# Reading a nanobody interface, one mutation at a time

The surface in question is a patch of the target where a short, mostly nonpolar strand lies near one end of a helix. A positively charged loop borders the strand on one side, and a lone aromatic residue sits close to the helix. The target is a Peptidase A2 domain-containing protein from Glomeromycetes, and the binder is a nanobody, a single antibody domain that reaches its target mainly through three loops, CDR1 to CDR3.

Target sequence: MKSFSCKINKVPVTVILDSGANCNVIGDEVVNGVGLKIDDTSDTEIYNPSKFDILGVIREIEISILSQGPKWKQVKITDIFVSNQSQLKFVLVLGQPWFQENAMKVDFPNKTLTLLDGTNISLVIGPGIPPPTQLNQ

Starting nanobody sequence: QVQLVESGGGLVRPGGSLRLSCAASGSIFGVKVMGWYRQAPGKQRELVARILDDGDIEYADSVKGRFTISRDNAKNAVYLQMNSLKPEDTAVYYCNAVIDGEIITFYWGQGTQVTVSS

A model of the two together, with the target as the first chain:
């Protein structure tokens, strides 16, 4: 499991990198704890690829990541599904849509995520929290 | 492993004051943020006030100038002094703590009711 720390609304949040996940997911405890508002999508058909129930969608958030420089990097995440699954309640999961737009590589020996603009982010690698794609069981 | 216990809620007339207290118990290393949120019936939980990890304090616009948050790091406690209370402040008030452990986790108290009415 690959993770790093970010800030959302100046509050620390754990980010899980899961390139196998088909969507971005945020736990409801994070939404409540940082003060995010779930977007009103009552008139919008929402495809939920995760096969588990969602509480709603947040269309866009901005996160702040401390790069290896060190330098704060602002990154936008779009189309984030809100989950109350117990394994996800405290995390932001960045899935395949985010990787396709933002990631150049993950360097496992050096524990580094490199973004397309060359920004390097230090990773924590461990057994940690299971990927969300395993939660539809 | 962390429990948050709120106290100090109650019934008060408009213009009155209340002081909320929240104490954390358990293994409480790595506390980054402590604060107060509130939830009125039929509404989402909203920020009232919080003290961030750099010491900065944030207030909701609706409470600025009336509410004051403070923190006692030795007791791992947070307080909310609520002055000039209005009926619109009626809600369940929740204590929150953000703790940096193996992962960053969010803890909530059980809530304490504040009712402002004639």
């Amino acid at each position: 499991m690959k993770s790093f720390s970010c800030k959302i609304n100046k509050v620390p949040v754990t980010v899980i990198l899961d390139s196998g996940a088909n969507c971005n997911v945020i736990g409801d405890e994070v939404v409540n704890g940082v003060g995010l508002k779930i977007d009103d999508t009552s008139d919008t058909e929402i495809y939920n690829p995760s096969k588990f129930d969602i509480l709603g969608v947040i269309r866009e958030i901005e996160i702040s990541i401390l790069s290896q420089g060190p330098k704060w990097k602002q990154v936008k995440i779009t189309d984030i599904f809100v989950s109350n699954q117990s394994q996800l309640k405290f995390v932001l999961v960045l899935g395949q849509p985010w990787f396709q737009e933002n990631a150049m590589k993950v360097d496992f020996p050096n524990k580094t995520l490199t973004l397309l603009d060359g920004t390097n982010i230090s990773l924590v690698i461990g057994p940690g929290i299971p990927p969300p794609t395993q939660l539809n069981q | 492993q962390v429990q948050l216990v709120e106290s100090g809620g109650g019934l008060v007339r408009p213009g009155g004051s209340l002081r909320l207290s929240c104490a954390a118990s358990g293994s409480i290393f790595g506390v980054k943020v402590m604060g107060w949120y509130r939830q009125a019936p039929g509404k989402q939980r909203e920020l009232v006030a919080r003290i961030l990890d750099d010491g900065d304090i944030e207030y909701a616009d609706s409470v600025k100038g009336r509410f004051t948050i403070s923190r006692d790091n030795a007791k791992n406690a947070v307080y909310l002094q609520m002055n000039s209370l209005k009926p619109e402040d009626t809600a369940v008030y929740y204590c929150n703590a953000v703790i940096d452990g193996e992962i960053i986790t969010f803890y909530w108290g059980q809530g304490t009711q504040v009712t402002v009415s004639s």

Numbering runs sequentially along each chain, so the nanobody positions do not follow an antibody scheme. Structures and outcomes alike are computed: whether each change helps or hurts binding is a prediction that no experiment has confirmed.

In the starting model, the nanobody's CDR3 does most of the covering. Its I104 and F106 lie over the target's strand (V11 to T14) and helix (E29 to V34), with F106 also meeting the target's F90. CDR2 faces the target's charged loop, where the nanobody's L52 rests on K10 and its D53 pairs with K7.

Each mutant below is compared with the parent sequence, meaning the best design up to that point.

## 1. I104->M/F106->I

What happens when two central CDR3 side chains are exchanged for other nonpolar ones? In the parent sequence, I104 covers the target's P12 and V13, and its backbone hydrogen-bonds to T14. F106 touches the target's V11, V30, G33, V34 and F90.

Result: the mutant comes out far behind in the prediction, and the parent sequence stays. Neither new side chain can be placed reliably. Isoleucine has no aromatic ring to fill the space of F106, which may contribute, but the two mutations are not separated here.

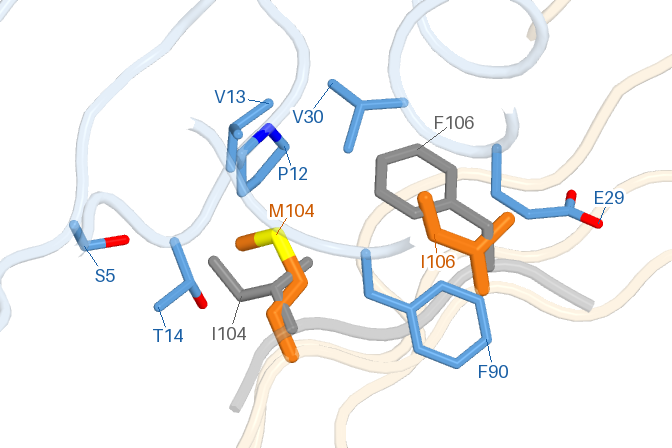
Mutations I104->M and F106->I, new side chains in orange over the old ones in gray, laid onto the earlier pose beside the target's P12, V13, V30 and F90 in blue. Dashes in these pictures mark polar contacts in a single prediction; a bond that most other predictions lack is treated as absent in the text.

## 2. E58->Q/F106->Y

Can the same aromatic position take a hydroxyl group, while a CDR2 charge is removed? E58 only grazes the target's N9 and K10. F106 has the broad nonpolar contacts described above.

Result: this mutant is predicted to bind better, and it becomes the parent sequence. Q58 still only grazes N9 and K10. Y106 keeps its contact with the target's V30, G33 and F90, adds E29, and its side chain hydrogen-bonds to the backbone of P12. That extra bond, made without giving up the ring, is a likely reason, though the share owed to Q58 is unknown.

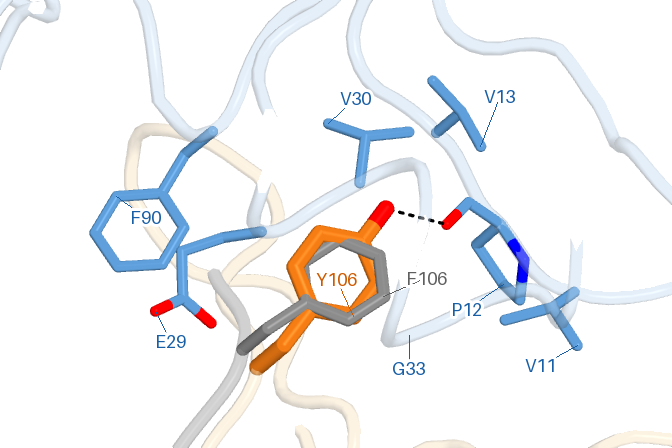
Mutation F106->Y beside the target's P12, E29, V30, G33 and F90.

## 3. I104->G/Y106->T

How much side chain does the centre of CDR3 need? I104 covers the target's P12 and V13, while Y106 reaches E29, V30, G33, F90 and the backbone of P12. Threonine keeps a hydroxyl but has no ring; glycine has no side chain at all.

Result: predicted affinity is far lower, so the parent sequence is unchanged. Neither residue settles into a dependable position in the model. The loss of nonpolar bulk probably matters, but the pair cannot show which mutation costs more.

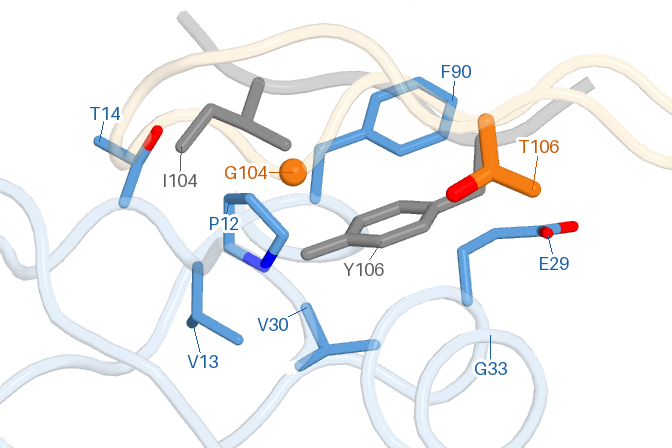
Mutations I104->G and Y106->T, laid onto the earlier pose beside the target's P12, V13, V30 and F90.

## 4. Q58->N

Does it matter if a CDR2 amide is drawn back by one carbon? Q58 lightly touches the target's N9 and K10, and asparagine carries the same chemical group on a shorter side chain.

Result: the modelled interaction gets much weaker, and Q58 is retained. N58 grazes only K10. Shorter reach may explain the lost touch at N9, but such slight contacts do not account for so large a drop.

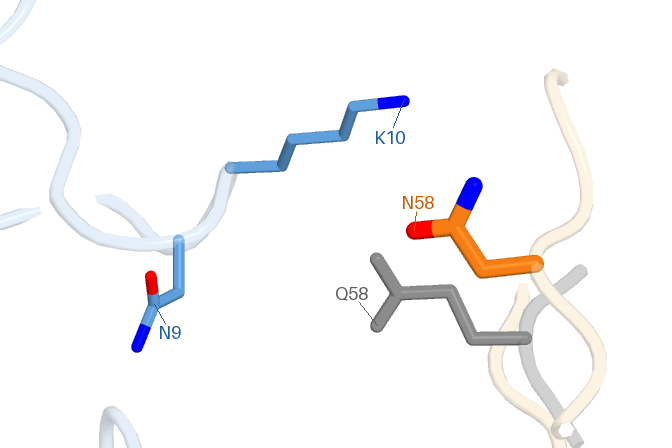
Mutation Q58->N beside the target's N9 and K10.

## 5. I103->V/I104->G

What if two neighbouring CDR3 isoleucines are trimmed, one slightly and one completely? I103 rests on the target's T14. I104 covers P12 and V13 and holds T14 through its backbone.

Result: the mutant is predicted to bind far worse, and the parent sequence stands. Neither new residue has a reliable position. Glycine leaves nothing to cover the target's P12 and V13, a plausible cause, though the effect of V103 is not isolated.

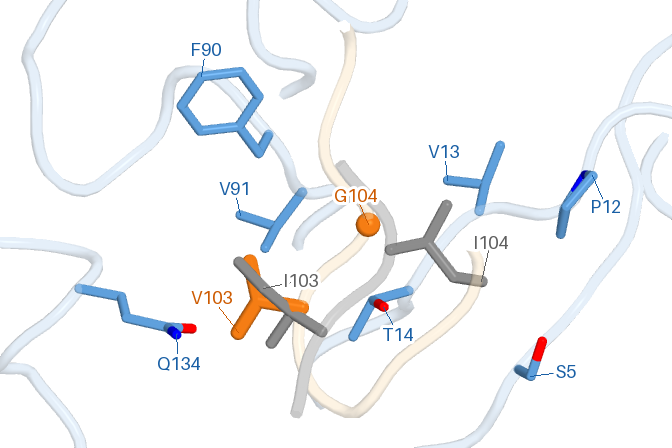
Mutations I103->V and I104->G beside the target's P12, V13 and T14.

## 6. V33->E

Can CDR1 carry a negative charge where it approaches the strand? V33 makes only slight contact with the target's P12, and V11 and K10 are nearby.

Result: the mutation is predicted to impair binding severely, and V33 remains. The model gives E33 no trustworthy placement. A likely reason is that a charged side chain is poorly suited to the nonpolar surface around the target's P12 and V11.

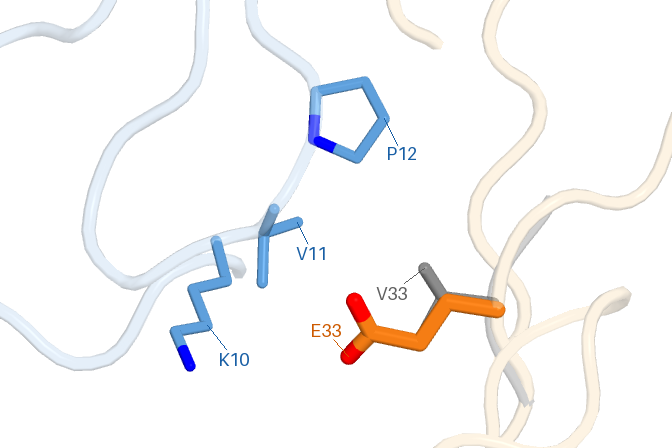
Mutation V33->E, laid onto the earlier pose beside the target's K10, V11 and P12.

## 7. Y106->D

Could a small acid replace the tyrosine at the heart of CDR3? Y106 touches the target's E29, V30, G33 and F90 and hydrogen-bonds to the backbone of P12.

Result: predicted affinity falls sharply, and Y106 is kept. D106 cannot be positioned with confidence. Aspartate lacks the ring and brings a negative charge to a largely nonpolar area that also contains the acidic E29, so a poor fit is understandable.

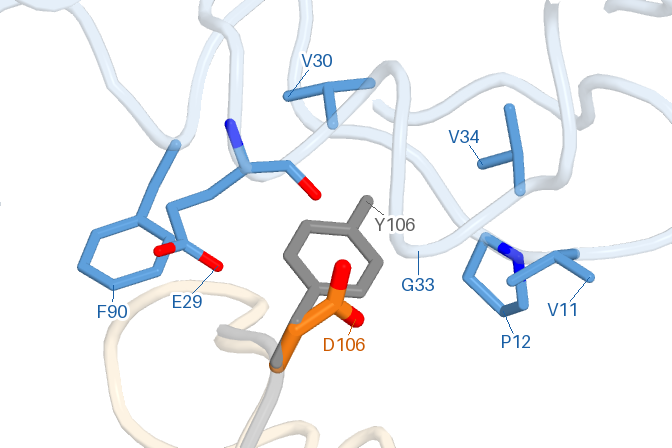
Mutation Y106->D, laid onto the earlier pose beside the target's P12, E29, V30 and F90.

## 8. I104->V

What does removing a single carbon from I104 do? The parent side chain covers the target's P12 and V13, and its backbone hydrogen-bonds to T14.

Result: the mutant comes out ahead in the prediction and becomes the parent sequence. V104 keeps all of those contacts. Elsewhere, the nanobody's D56 gains a salt bridge with the target's K10, while R50 loses its bond to the backbone of N9, D53 its salt bridge with K7, and T105 its contact with F90. This mixed exchange does not clearly explain the gain.

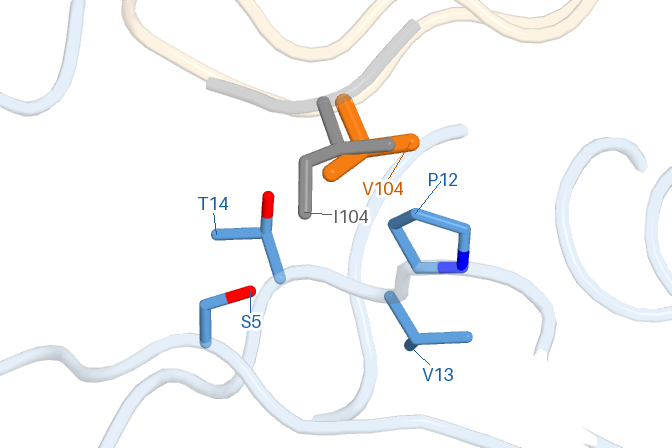
Mutation I104->V beside the target's P12, V13 and T14.

## 9. V31->L/L52->F

Does a larger nonpolar side chain in CDR2 suit the edge of the charged loop, alongside a small enlargement in CDR1? V31 has no steady contact with the target. L52 rests on the target's K10.

Result: the modelled interaction gets stronger, and this mutant is carried forward. F52 covers both K10 and V11 of the target, while L31 still touches nothing steadily. The nanobody's D56 also gains contact with K10, and its D100 with P12. The wider reach of the aromatic ring is a reasonable explanation, but L31 is not tested apart from it.

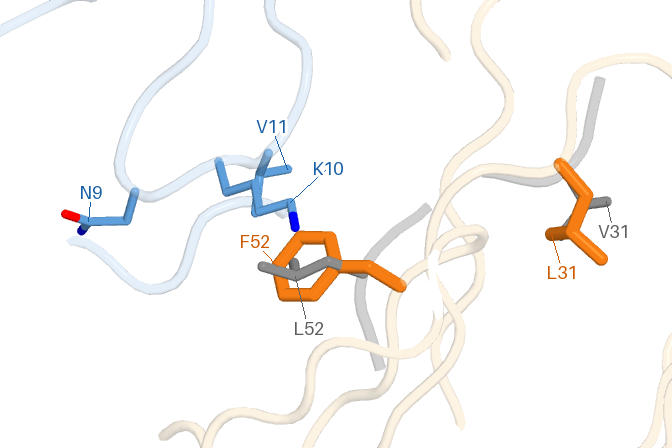
Mutations V31->L and L52->F beside the target's N9, K10 and V11.

## 10. D100->A

Is the acid in CDR3 needed? D100 lies against the target's P12, and alanine removes both its charge and most of its side chain.

Result: predicted affinity is about the same, so the parent sequence keeps D100. A100 has no steady contact with the target. The contact with P12 therefore seems to contribute little in the model.

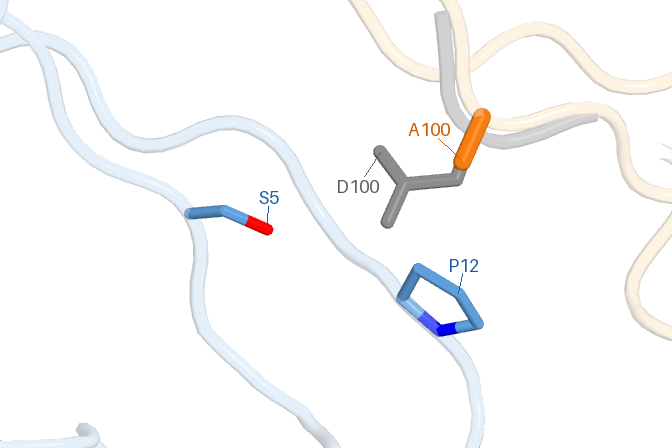
Mutation D100->A beside the target's S5 and P12.

## 11. F52->L/V104->I

What if two positions return to their starting residues together? F52 covers the target's K10 and V11; V104 covers P12 and V13 and binds T14 through its backbone.

Result: the mutant is predicted to bind worse, and F52 and V104 stay. L52 touches only K10, while I104 repeats the contacts of V104. The nanobody's R50 and D53 regain their bonds to N9 and K7, but K32 loses P12, D54 loses its salt bridge with K10, and D56 loses its contact with K10. Less cover over V11 may contribute, though the two mutations remain entangled.

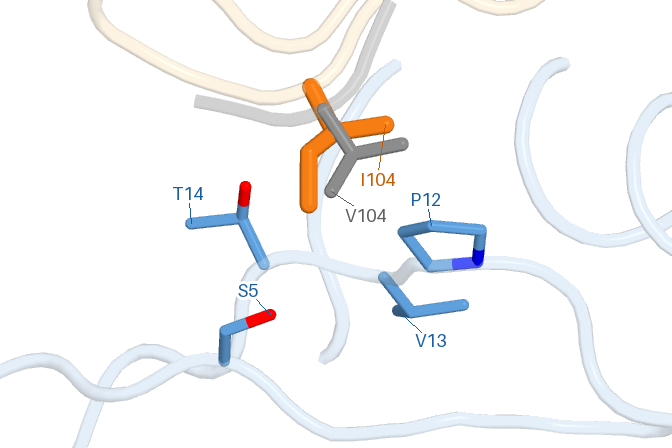
Mutation V104->I beside the target's P12, V13 and T14.

## 12. Y106->D

Does the same aspartate fare differently now that the surrounding loops have changed? Y106 still meets the target's E29, V30, G33 and F90, and still hydrogen-bonds to the backbone of P12.

Result: it comes out far behind in the prediction once more, and Y106 remains. D106 again has no dependable placement. The missing ring and the added charge offer the same likely reason as before.

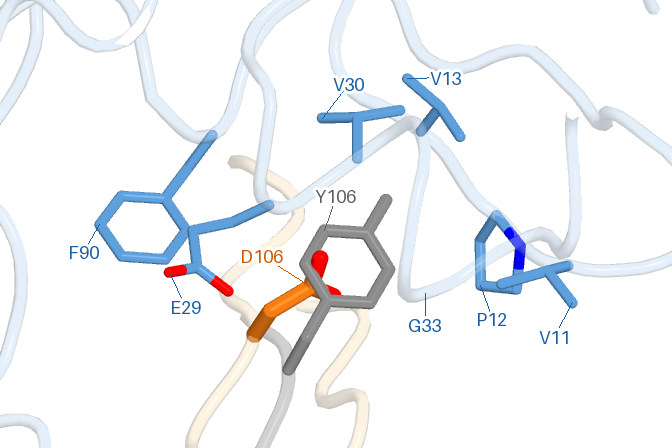
Mutation Y106->D beside the target's P12, E29, V30, G33 and F90.

## 13. F52->D

Would a negative charge facing the target's K10 serve better than a ring? F52 covers K10 and V11.

Result: predicted affinity is lower, and F52 is retained. D52 makes no steady contact with the target. Nearby, D54 loses its salt bridge with K10, D56 its contact with K10, and Q58 its hydrogen bond to the backbone of N9. Aspartate is probably too small and polar to replace the ring's cover over V11.

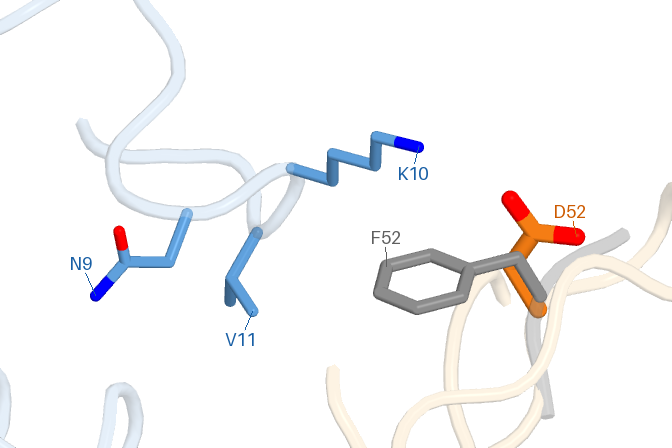
Mutation F52->D beside the target's N9, K10 and V11.

## 14. Q58->E/Y106->F

Can a new charge in CDR2 make up for a missing hydroxyl in CDR3? Q58 hydrogen-bonds to the backbone of the target's N9, and Y106 to that of P12.

Result: the mutant is predicted to bind far worse, and the parent sequence holds. E58 forms a salt bridge with the target's K10, but the bond to N9 is gone, as are the D54 salt bridge and the D56 contact with K10. F106 still touches V30, G33 and F90, yet cannot make the bond to P12. Losing that bond may be part of the cost; the pair leaves the shares unresolved.

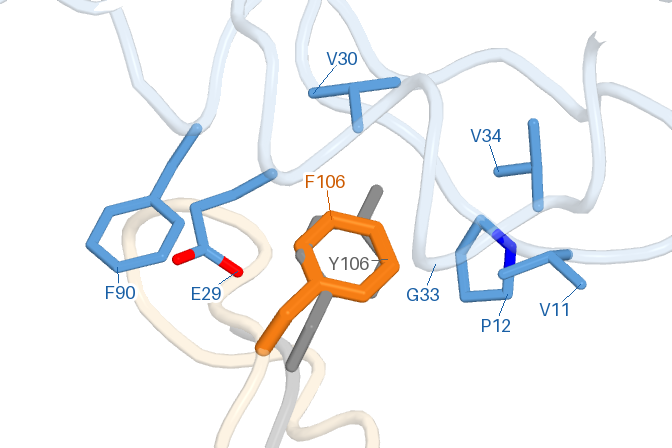
Mutation Y106->F beside the target's P12, E29, V30, G33 and F90.

## 15. V33->L/D56->W

How do two larger nonpolar side chains fare, one in CDR1 and one in CDR2? V33 grazes the target's P12. D56 touches K10 and forms a salt bridge with it.

Result: the mutation pair is predicted to impair binding severely, and neither change is kept. L33 reaches the target's V11, and W56 still lies against K10, but without a salt bridge. R50 also loses its contact with V11, and Q58 its bond to N9. Tryptophan has no negative charge to pair with K10, a likely part of the loss.

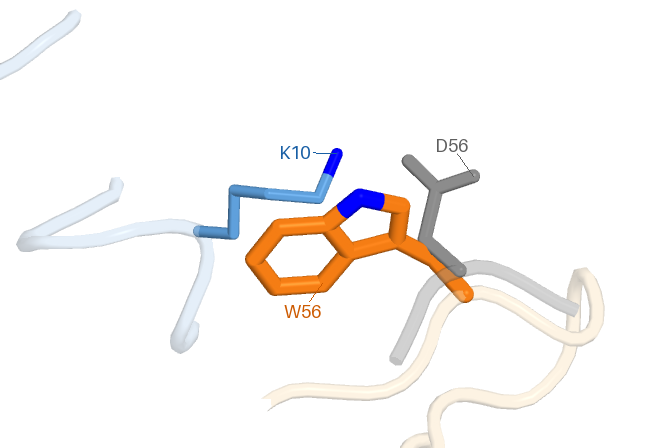
Mutation D56->W beside the target's K10.

## 16. L31->V/Y106->F

What follows when the CDR1 residue returns to valine and the tyrosine again gives up its hydroxyl? L31 has no steady contact with the target, while Y106 has the contacts already described.

Result: the modelled interaction gets much weaker, and the parent sequence stays. F106 keeps its contact with the target's E29, V30, G33 and F90 but loses the bond to P12. The nanobody's T105 gains contact with F90 and W108 a hydrogen bond to E29, without rescuing the prediction. The missing bond is again a plausible cause, though V31 changes at the same time.

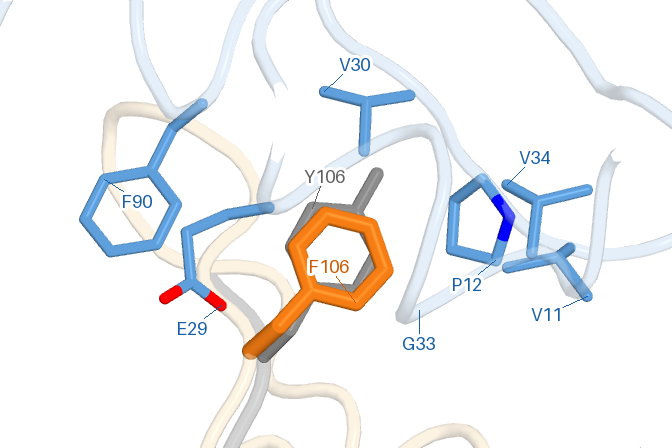
Mutation Y106->F beside the target's P12, E29, V30, G33 and F90.

## The final sequence

The best design is the mutant from trial 9. It differs from the start by V31->L, L52->F, E58->Q, I104->V and F106->Y, and it is predicted to bind far better than the starting nanobody.

Final nanobody sequence: QVQLVESGGGLVRPGGSLRLSCAASGSIFGLKVMGWYRQAPGKQRELVARIFDDGDIQYADSVKGRFTISRDNAKNAVYLQMNSLKPEDTAVYYCNAVIDGEIVTYYWGQGTQVTVSS

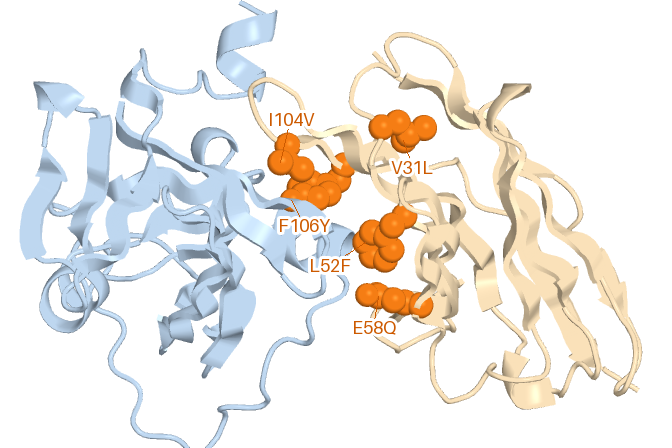
The whole final complex, with the target in pale blue, the nanobody in pale orange, and the side chains that differ from the start as orange spheres.

## What this target wants from a binder

The predictions favor an aromatic side chain with a hydroxyl at position 106, between the target's strand and helix. Tyrosine there meets V30, G33 and F90 and bonds to the backbone of P12. Aspartate fails badly on its own in two backgrounds; isoleucine, threonine and phenylalanine also accompany large losses, but always beside a second mutation.

At position 104, the predictions favor a compact, branched nonpolar residue over the target's P12 and V13. Valine beats isoleucine when tested alone, while glycine and methionine appear only in poor pairs.

Facing the target's K10 and V11, a broad nonpolar side chain at position 52 looks best. Phenylalanine is favored over aspartate directly, and over leucine only in paired tests. Nearby acids, D54 and D56, can pair with K10, and replacing D56 with tryptophan belongs to a pair that does badly. At position 58, glutamine is clearly preferred to asparagine, and probably to glutamate.

The predictions also advise against a negative charge at position 33, near the target's P12. D100, by contrast, appears free to change, at least to alanine.